Residue replacements in an antibody Fv against an archaeal exosome protein

The starting design is an antibody Fv that lies across several helices and an adjoining loop of an exosome protein from Candidatus Verstraetearchaeota. All structures and binding outcomes here are computed, not measured.

Target: MLNMKEYKIYSISLSTIVHATEDKEKVKSAIFNIIPRNLVNLFTINEINVKGHYGNPITLLSLEINNPDITNEIFEFIIKSIPKEELALIKNNPSLYCDDRSIFLRIDKQYAYLGIIKLSFLDDVIKIKINVLNPLALLSKL

Starting design: VH: QVQLQESGPGLVAPSQSLSITCTVSGFSLTLYQVNWVRQPPGKGLEWLGMILLDGDARYNSALKSRLSISKDNSKSQVFLKMNSLHTDDTARYYCARSELIYFDYWGQGTTLTVSS VL: DIVLTQSPASLSASVGETVTITCRASGNILSRLAWYQQKQGKSPQLLVYYAEYLADGVPSRFSGSGSGTQYSLKINSLQPDDFGSYYCQHFYGLPLTFGGGTKLEIK

Backbone model:
Amino acid sequence: MLNMKEYKIYSISLSTIVHATEDKEKVKSAIFNIIPRNLVNLFTINEINVKGHYGNPITLLSLEINNPDITNEIFEFIIKSIPKEELALIKNNPSLYCDDRSIFLRIDKQYAYLGIIKLSFLDDVIKIKINVLNPLALLSKL
Amino acid sequence: QVQLQESGPGLVAPSQSLSITCTVSGFSLTLYQVNWVRQPPGKGLEWLGMILLDGDARYNSALKSRLSISKDNSKSQVFLKMNSLHTDDTARYYCARSELIYFDYWGQGTTLTVSS
Amino acid sequence: DIVLTQSPASLSASVGETVTITCRASGNILSRLAWYQQKQGKSPQLLVYYAEYLADGVPSRFSGSGSGTQYSLKINSLQPDDFGSYYCQHFYGLPLTFGGGTKLEIK
Repeated sequence: MLNMKEYKIYSISLSTIVHATEDKEKVKSAIFNIIPRNLVNLFTINEINVKGHYGNPITLLSLEINNPDITNEIFEFIIKSIPKEELALIKNNPSLYCDDRSIFLRIDKQYAYLGIIKLSFLDDVIKIKINVLNPLALLSKL
Repeated sequence: QVQLQESGPGLVAPSQSLSITCTVSGFSLTLYQVNWVRQPPGKGLEWLGMILLDGDARYNSALKSRLSISKDNSKSQVFLKMNSLHTDDTARYYCARSELIYFDYWGQGTTLTVSS
Repeated sequence: DIVLTQSPASLSASVGETVTITCRASGNILSRLAWYQQKQGKSPQLLVYYAEYLADGVPSRFSGSGSGTQYSLKINSLQPDDFGSYYCQHFYGLPLTFGGGTKLEIK
């Protein structure tokens, strides 16, 4: 298991879009399925209603985690929910998953609703941004 | 402390309906899924279905036409109903909690016997 | 549906021995596999999740391994409390399915 005492996670943000045809509460439950259930009550998902490209109504959902005591625990939960085969994809192509300050993950939204965490390259995903001092160094230790 | 406990009728005649209640404590049904699993005497485990956080359910497709899973969050109860019982439905019925769709806590199970 | 085939179906071993139980999946499950122990007359208990992580309170003499379609549970230095039935279960997608079980008996 990864020892997170060696790295400091500054923040974690989760975000996604609720399309007009989707049930907003199902999408919120998919977001909450990505974090430890004992921590869910500490958070409120932020909602912003906007117009999409064609004027259709969409809702932007976001959850921001800034408490360093909680960010490490949430990061560890996310990583242990990603199987070693998918972690290997991240390690083999680290520039697809990080920049100088952040790690970026994309989680299949439909599977997350079921409680199944799967990385996805598709468009309809829950995006995870993890701000950390040295993302490449952290990814190499996974 | 996390606990799940099943209660059911024990003995039911063929063609009748089953109703089993899973009472949970130590966690909220709005935060965790609950699954139903059965085990015929001397045999292995079979997943029956699950209730999701929002109260929607998913079922084993082989049994879907006969199954209904629901919950009452305020009573901390999950319900399994099964229609048109056969003697092959004789089994121990478990409820089990999941966070990432594997089962970290199980009830003790309740035995259903379907006998004419 | 993914079918899990466990082998052996039953196994006799002595206290202190090392045993390995296997689980073969009909398709690649990408390490989305759990192992359960069921002692006679008791409920199943989680031993391993994601093929290799031990659940809380599980002794380190248990270990899981494997990838793709082939998975194993290894029990080093068997103790009297380890005898019972063992089941694998995948969580790659729905429906969730279990292996047929392996009964571990004292020799």

Numbering is sequential along each chain; binder residues carry the label VH or VL, and unlabelled residues belong to the target. The first and third VH binding loops meet Arg37, and the third also reaches Phe77, Ile116 and Ile117. The second covers Tyr113 and Leu114 and forms salt bridges with Lys26. VL lies mainly along the stretch from Lys80 to Glu86.

1. Changing VH leucine 100 to asparagine appears, in the prediction, to improve binding to the target. The leucine rests against Phe77 and Ile117, whereas the asparagine gives up these contacts and hydrogen bonds to the backbone of Gly115. A small amide probably suits this loop backbone better than a hydrocarbon, which cannot satisfy its polar groups. The replacement is carried forward.

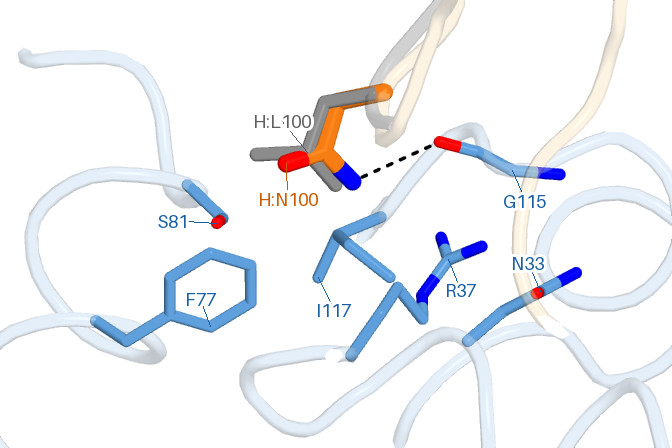
VH leucine 100 to asparagine, with the old side chain gray, the new one orange and target residues, including Phe77, Gly115 and Ile117, blue. Dashes in these pictures mark polar contacts in a single prediction; some don't hold up in repeat predictions, and the text doesn't count them.

2. Under VH leucine 31 to threonine and VL tyrosine 92 to lysine, predicted affinity moves sharply downward. The leucine touches Val40 and bonds through its backbone to Arg37, while the tyrosine grazes Tyr111, Ile116 and Lys118. The variant cannot be placed reliably, so its contacts are unknown, although repulsion between the new lysine and Lys118 is one possible cause. Neither replacement is kept.

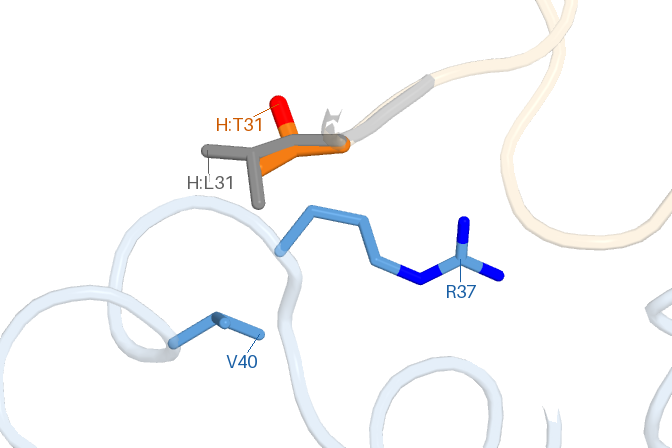
VH leucine 31 to threonine near Arg37 and Val40, with the variant laid onto the earlier design's pose.

3. Binding is modelled for VH glutamine 33 to tyrosine, which hurts it. The glutamine hydrogen bonds to the backbone of Leu114. The tyrosine bonds instead to Asn33 and the backbone of Tyr113 and leans on Leu114, which loses its contact with VH Leu52. The ring may crowd a well-fitted patch, and the glutamine stays.

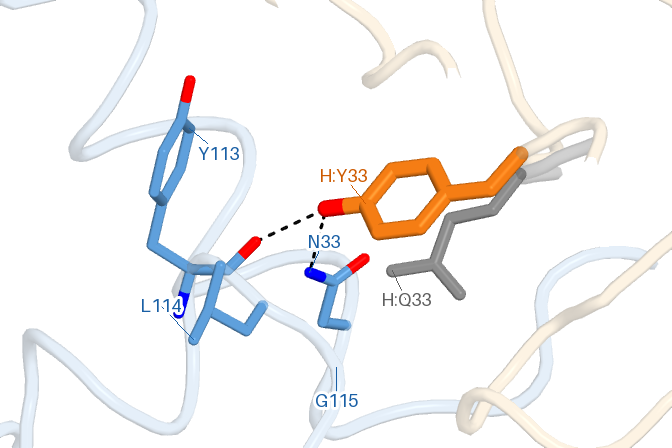
VH glutamine 33 to tyrosine, with Asn33, Tyr113 and Leu114.

4. Changing VH aspartate 56 to glutamate and VH glutamate 99 to lysine appears to impair predicted binding severely. The original aspartate pairs with Lys26, and the original glutamate hydrogen bonds with Arg37 and lies against Phe77. No dependable pose emerges for the variant. Charge reversal beside Arg37 seems the likelier cause, but the replacements are not tested separately, and both are dropped.

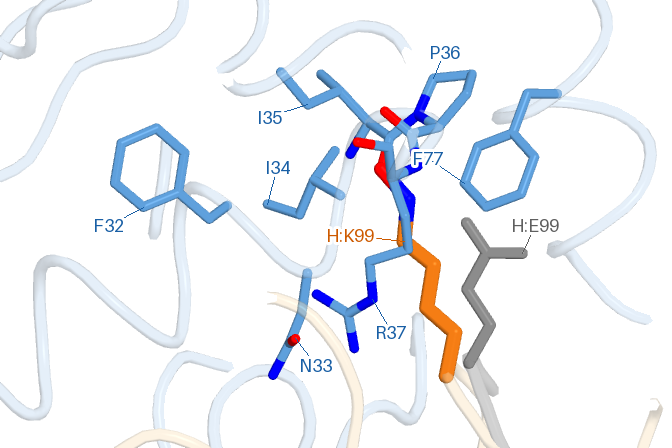
VH glutamate 99 to lysine, with target residues including Asn33, Arg37 and Phe77.

5. Under VL arginine 32 to tyrosine and VL phenylalanine 91 to histidine, computed affinity hardly moves. The tyrosine loses the arginine's salt bridge to Glu86, but keeps its bond to the Ile117 backbone and adds one to the Ser81 backbone. The histidine, like the phenylalanine, only brushes Ile116. Other VL hydrogen bonds to Ser81, Lys84 and Glu85 disappear, so gains and losses may cancel. The best design so far stands.

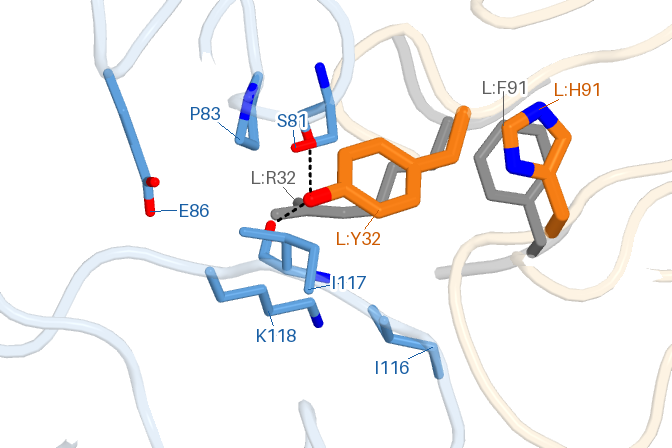
VL arginine 32 to tyrosine and VL phenylalanine 91 to histidine, with Ser81, Glu86, Ile116 and Ile117.

6. Binding is modelled for VH leucine 53 to histidine with VH asparagine 100 to glutamine, which together neither help nor hurt. The histidine stays against Ser29 and adds a hydrogen bond to it. The glutamine preserves the bond to the Gly115 backbone and also reaches Phe77 and Ser81. Either amide seems able to serve here, but the extra contacts bring no clear gain and the variant is set aside.

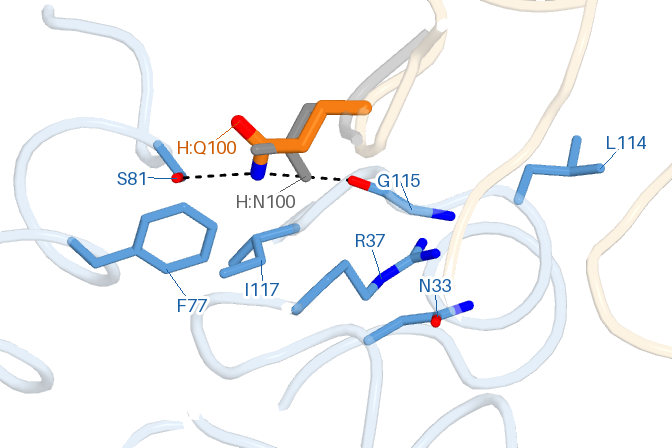
VH asparagine 100 to glutamine, with Phe77, Ser81 and Gly115.

7. Changing VL arginine 32 to valine and VL glutamate 52 to tryptophan is predicted to impair binding greatly. The original residues form salt bridges with Glu86 and Lys84, respectively. The variant adopts a different pose, with the valine against Leu89 and Phe121 and the tryptophan lacking a stable partner. The charge pairs plausibly help to orient VL, and both are retained.

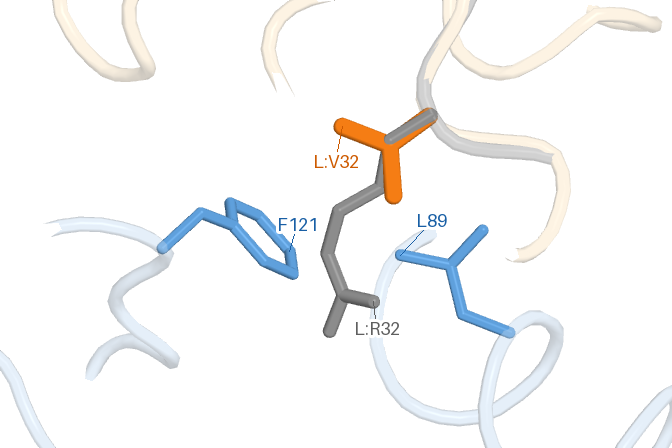
VL arginine 32 to valine near Leu89 and Phe121, with the old binder laid onto the new pose.

8. Under VH tyrosine 32 to methionine and VL phenylalanine 91 to arginine, expected affinity moves downward. The methionine lies against Arg37 as the tyrosine does, and the new arginine makes fuller contact with Ile116. Elsewhere, however, VH Asn100 trades its bond to Gly115 for bonds to Asn33 and Arg37, the backbone of VH Glu99 releases Arg37, and VH Leu53 leaves Ser29. These indirect shifts may explain the decline. The pair is discarded.

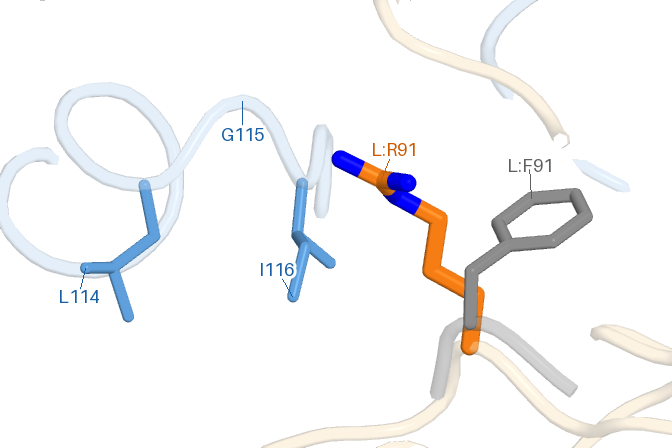
VL phenylalanine 91 to arginine, with Leu114, Gly115 and Ile116.

9. Binding is modelled for VH asparagine 100 to phenylalanine with VL leucine 94 to methionine, which hurt it badly. The phenylalanine lies against Phe77, Ser81 and Ile117, but its ring cannot replace the hydrogen bond to Gly115. The methionine keeps little of the leucine's contact with Leu114, and VH Leu53 again leaves Ser29. Any of these losses could contribute, and neither replacement is kept.

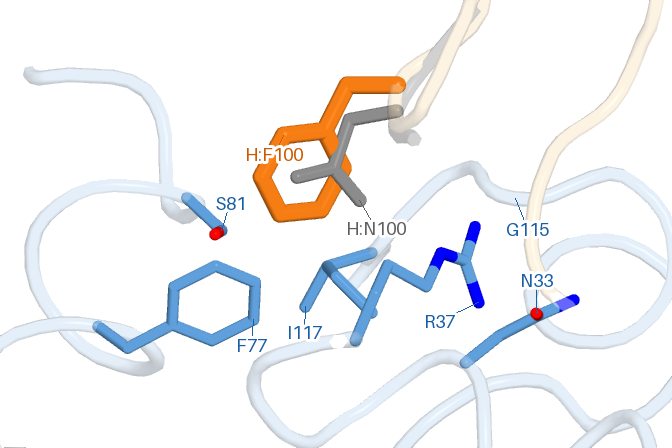
VH asparagine 100 to phenylalanine, with Phe77, Ser81, Gly115 and Ile117.

10. Changing VH isoleucine 101 to histidine and VL tyrosine 50 to histidine appears to impair computed binding. The isoleucine rests on Ile116, whereas VH His101 also spreads over Gly115 and bonds to the Leu114 backbone. VL His50 touches Lys80 and Ser81 but lacks the tyrosine's bond to the Ser81 backbone. Meanwhile VH Asn100 turns from Gly115 to Arg37, and VL Arg32 loses its salt bridge to Glu86. These losses perhaps outweigh the new contacts, and the variant is dropped.

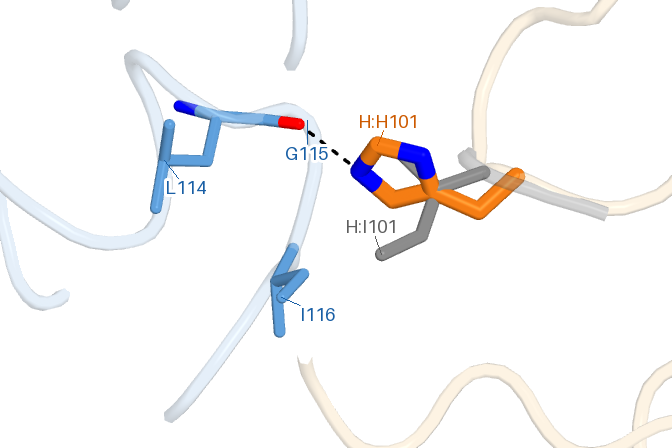
VH isoleucine 101 to histidine, with Leu114, Gly115 and Ile116.

11. Under VH isoleucine 101 to alanine and VL glycine 93 to glutamate, predicted affinity moves upward. Where the isoleucine presses on Ile116, the alanine only skims it and Gly115. The glutamate adds a faint touch of Tyr111 to the glycine's slight contact with Ile116. VL Ser31 loses contact with Lys84, and VL Tyr50 its bond to Ser81. The contacts do not explain the gain, and neither replacement can be credited alone. Both join VH Asn100 in the best design so far.

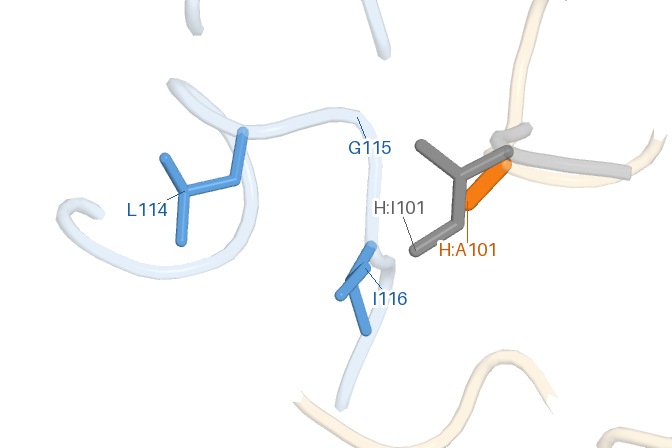
VH isoleucine 101 to alanine, with Leu114, Gly115 and Ile116.

12. Binding is modelled for VH leucine 53 to arginine, which neither helps nor hurts. The arginine keeps the contact with Ser29, hydrogen bonds to it and to Asn33, and reaches Phe32. It also brings positive charge close to Arg37, which loses its bond to the VH Leu31 backbone. The costs probably offset the gains, and the leucine stays.

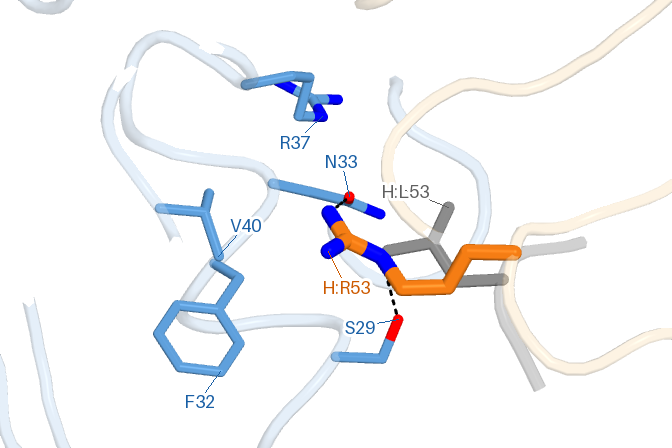
VH leucine 53 to arginine, with Ser29, Phe32, Asn33 and Arg37.

13. Changing VH aspartate 54 to lysine and VH asparagine 100 to glutamate is predicted to impair binding severely. The aspartate pairs with Lys26 and hydrogen bonds to Tyr113, while the asparagine bonds to Gly115. The variant's placement is too uncertain to give contacts. The lysine may repel Lys26, and a charged glutamate cannot donate a hydrogen bond as an amide can. Both replacements are discarded.

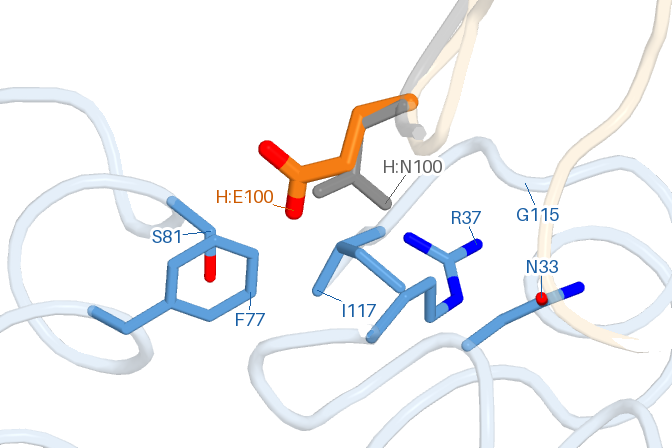
VH asparagine 100 to glutamate near Arg37, Phe77 and Gly115, with the variant laid onto the earlier design's pose.

14. Under VH aspartate 54 to glutamate, computed affinity stays about level. The longer acid touches Lys26 without the former salt bridge, keeps the hydrogen bond to Tyr113 and adds one to Ser29. VH Asp56 also gains a bond to Tyr113. This polar patch seems able to rearrange around either acid, and the aspartate is retained.

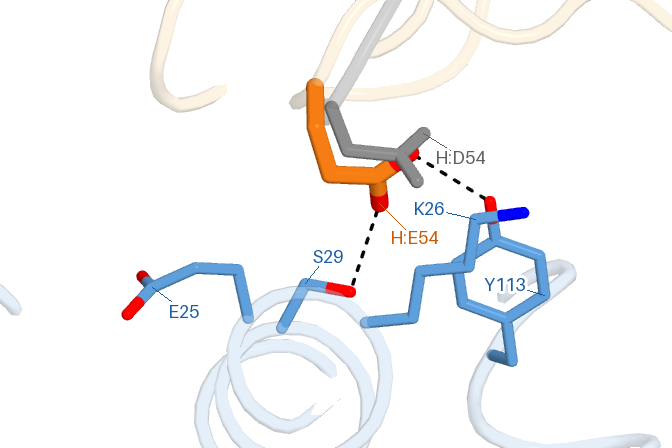
VH aspartate 54 to glutamate, with Lys26, Ser29 and Tyr113.

15. Binding is modelled for VH leucine 31 to serine, which makes no clear difference. Contact with Val40 disappears, but the hydrogen bond to Arg37 survives, being made by the binder's backbone. The Val40 contact therefore seems to contribute little. The replacement is not carried forward.

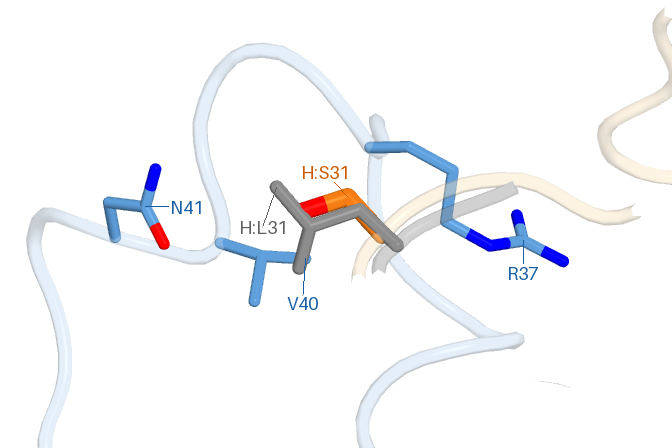
VH leucine 31 to serine, with Arg37, Val40 and Asn41.

The best design overall is variant 11, which combines VH leucine 100 to asparagine, VH isoleucine 101 to alanine and VL glycine 93 to glutamate. It is predicted to bind far better than the starting design, and its interface is modelled with confidence.

Final design: VH: QVQLQESGPGLVAPSQSLSITCTVSGFSLTLYQVNWVRQPPGKGLEWLGMILLDGDARYNSALKSRLSISKDNSKSQVFLKMNSLHTDDTARYYCARSENAYFDYWGQGTTLTVSS VL: DIVLTQSPASLSASVGETVTITCRASGNILSRLAWYQQKQGKSPQLLVYYAEYLADGVPSRFSGSGSGTQYSLKINSLQPDDFGSYYCQHFYELPLTFGGGTKLEIK

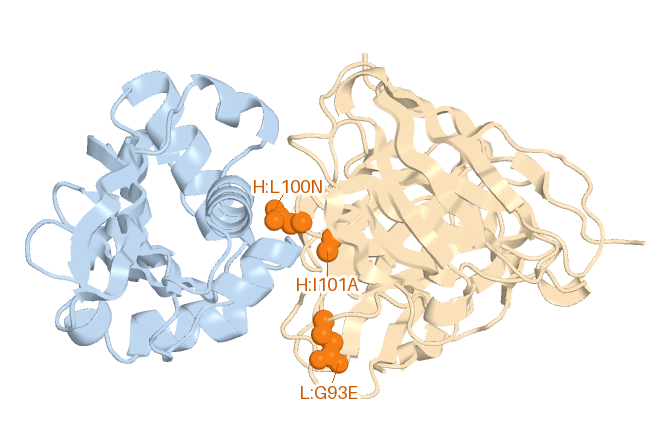
The whole final complex, with the target pale blue, the binder pale orange and side chains that differ from the start as orange spheres.

Against this target, the predictions favor an amide at VH 100 that hydrogen bonds to the Gly115 backbone. Asparagine there is the only gain traced to a single replacement, and variants that lose its bond fare worse, though each carries more than one change. Nearby, they favor glutamine over tyrosine at VH 33, with VH Leu52 and VL Leu94 against Leu114, and alanine at VH 101 together with glutamate at VL 93.

Around this center, the favored designs match the target's charges: acids at VH 54 and VH 56 face Lys26, VH Glu99 faces Arg37, VL Glu52 faces Lys84, and VL Arg32 faces Glu86. There is room for serine at VH 31, arginine at VH 53, glutamate at VH 54 and, alongside VL His91, tyrosine at VL 32. On the less certain evidence of paired replacements, the predictions argue against lysine at VH 54, VH 99 or VL 92, an aromatic or acidic side chain at VH 100, and exchanging the VL salt bridges for hydrophobic residues.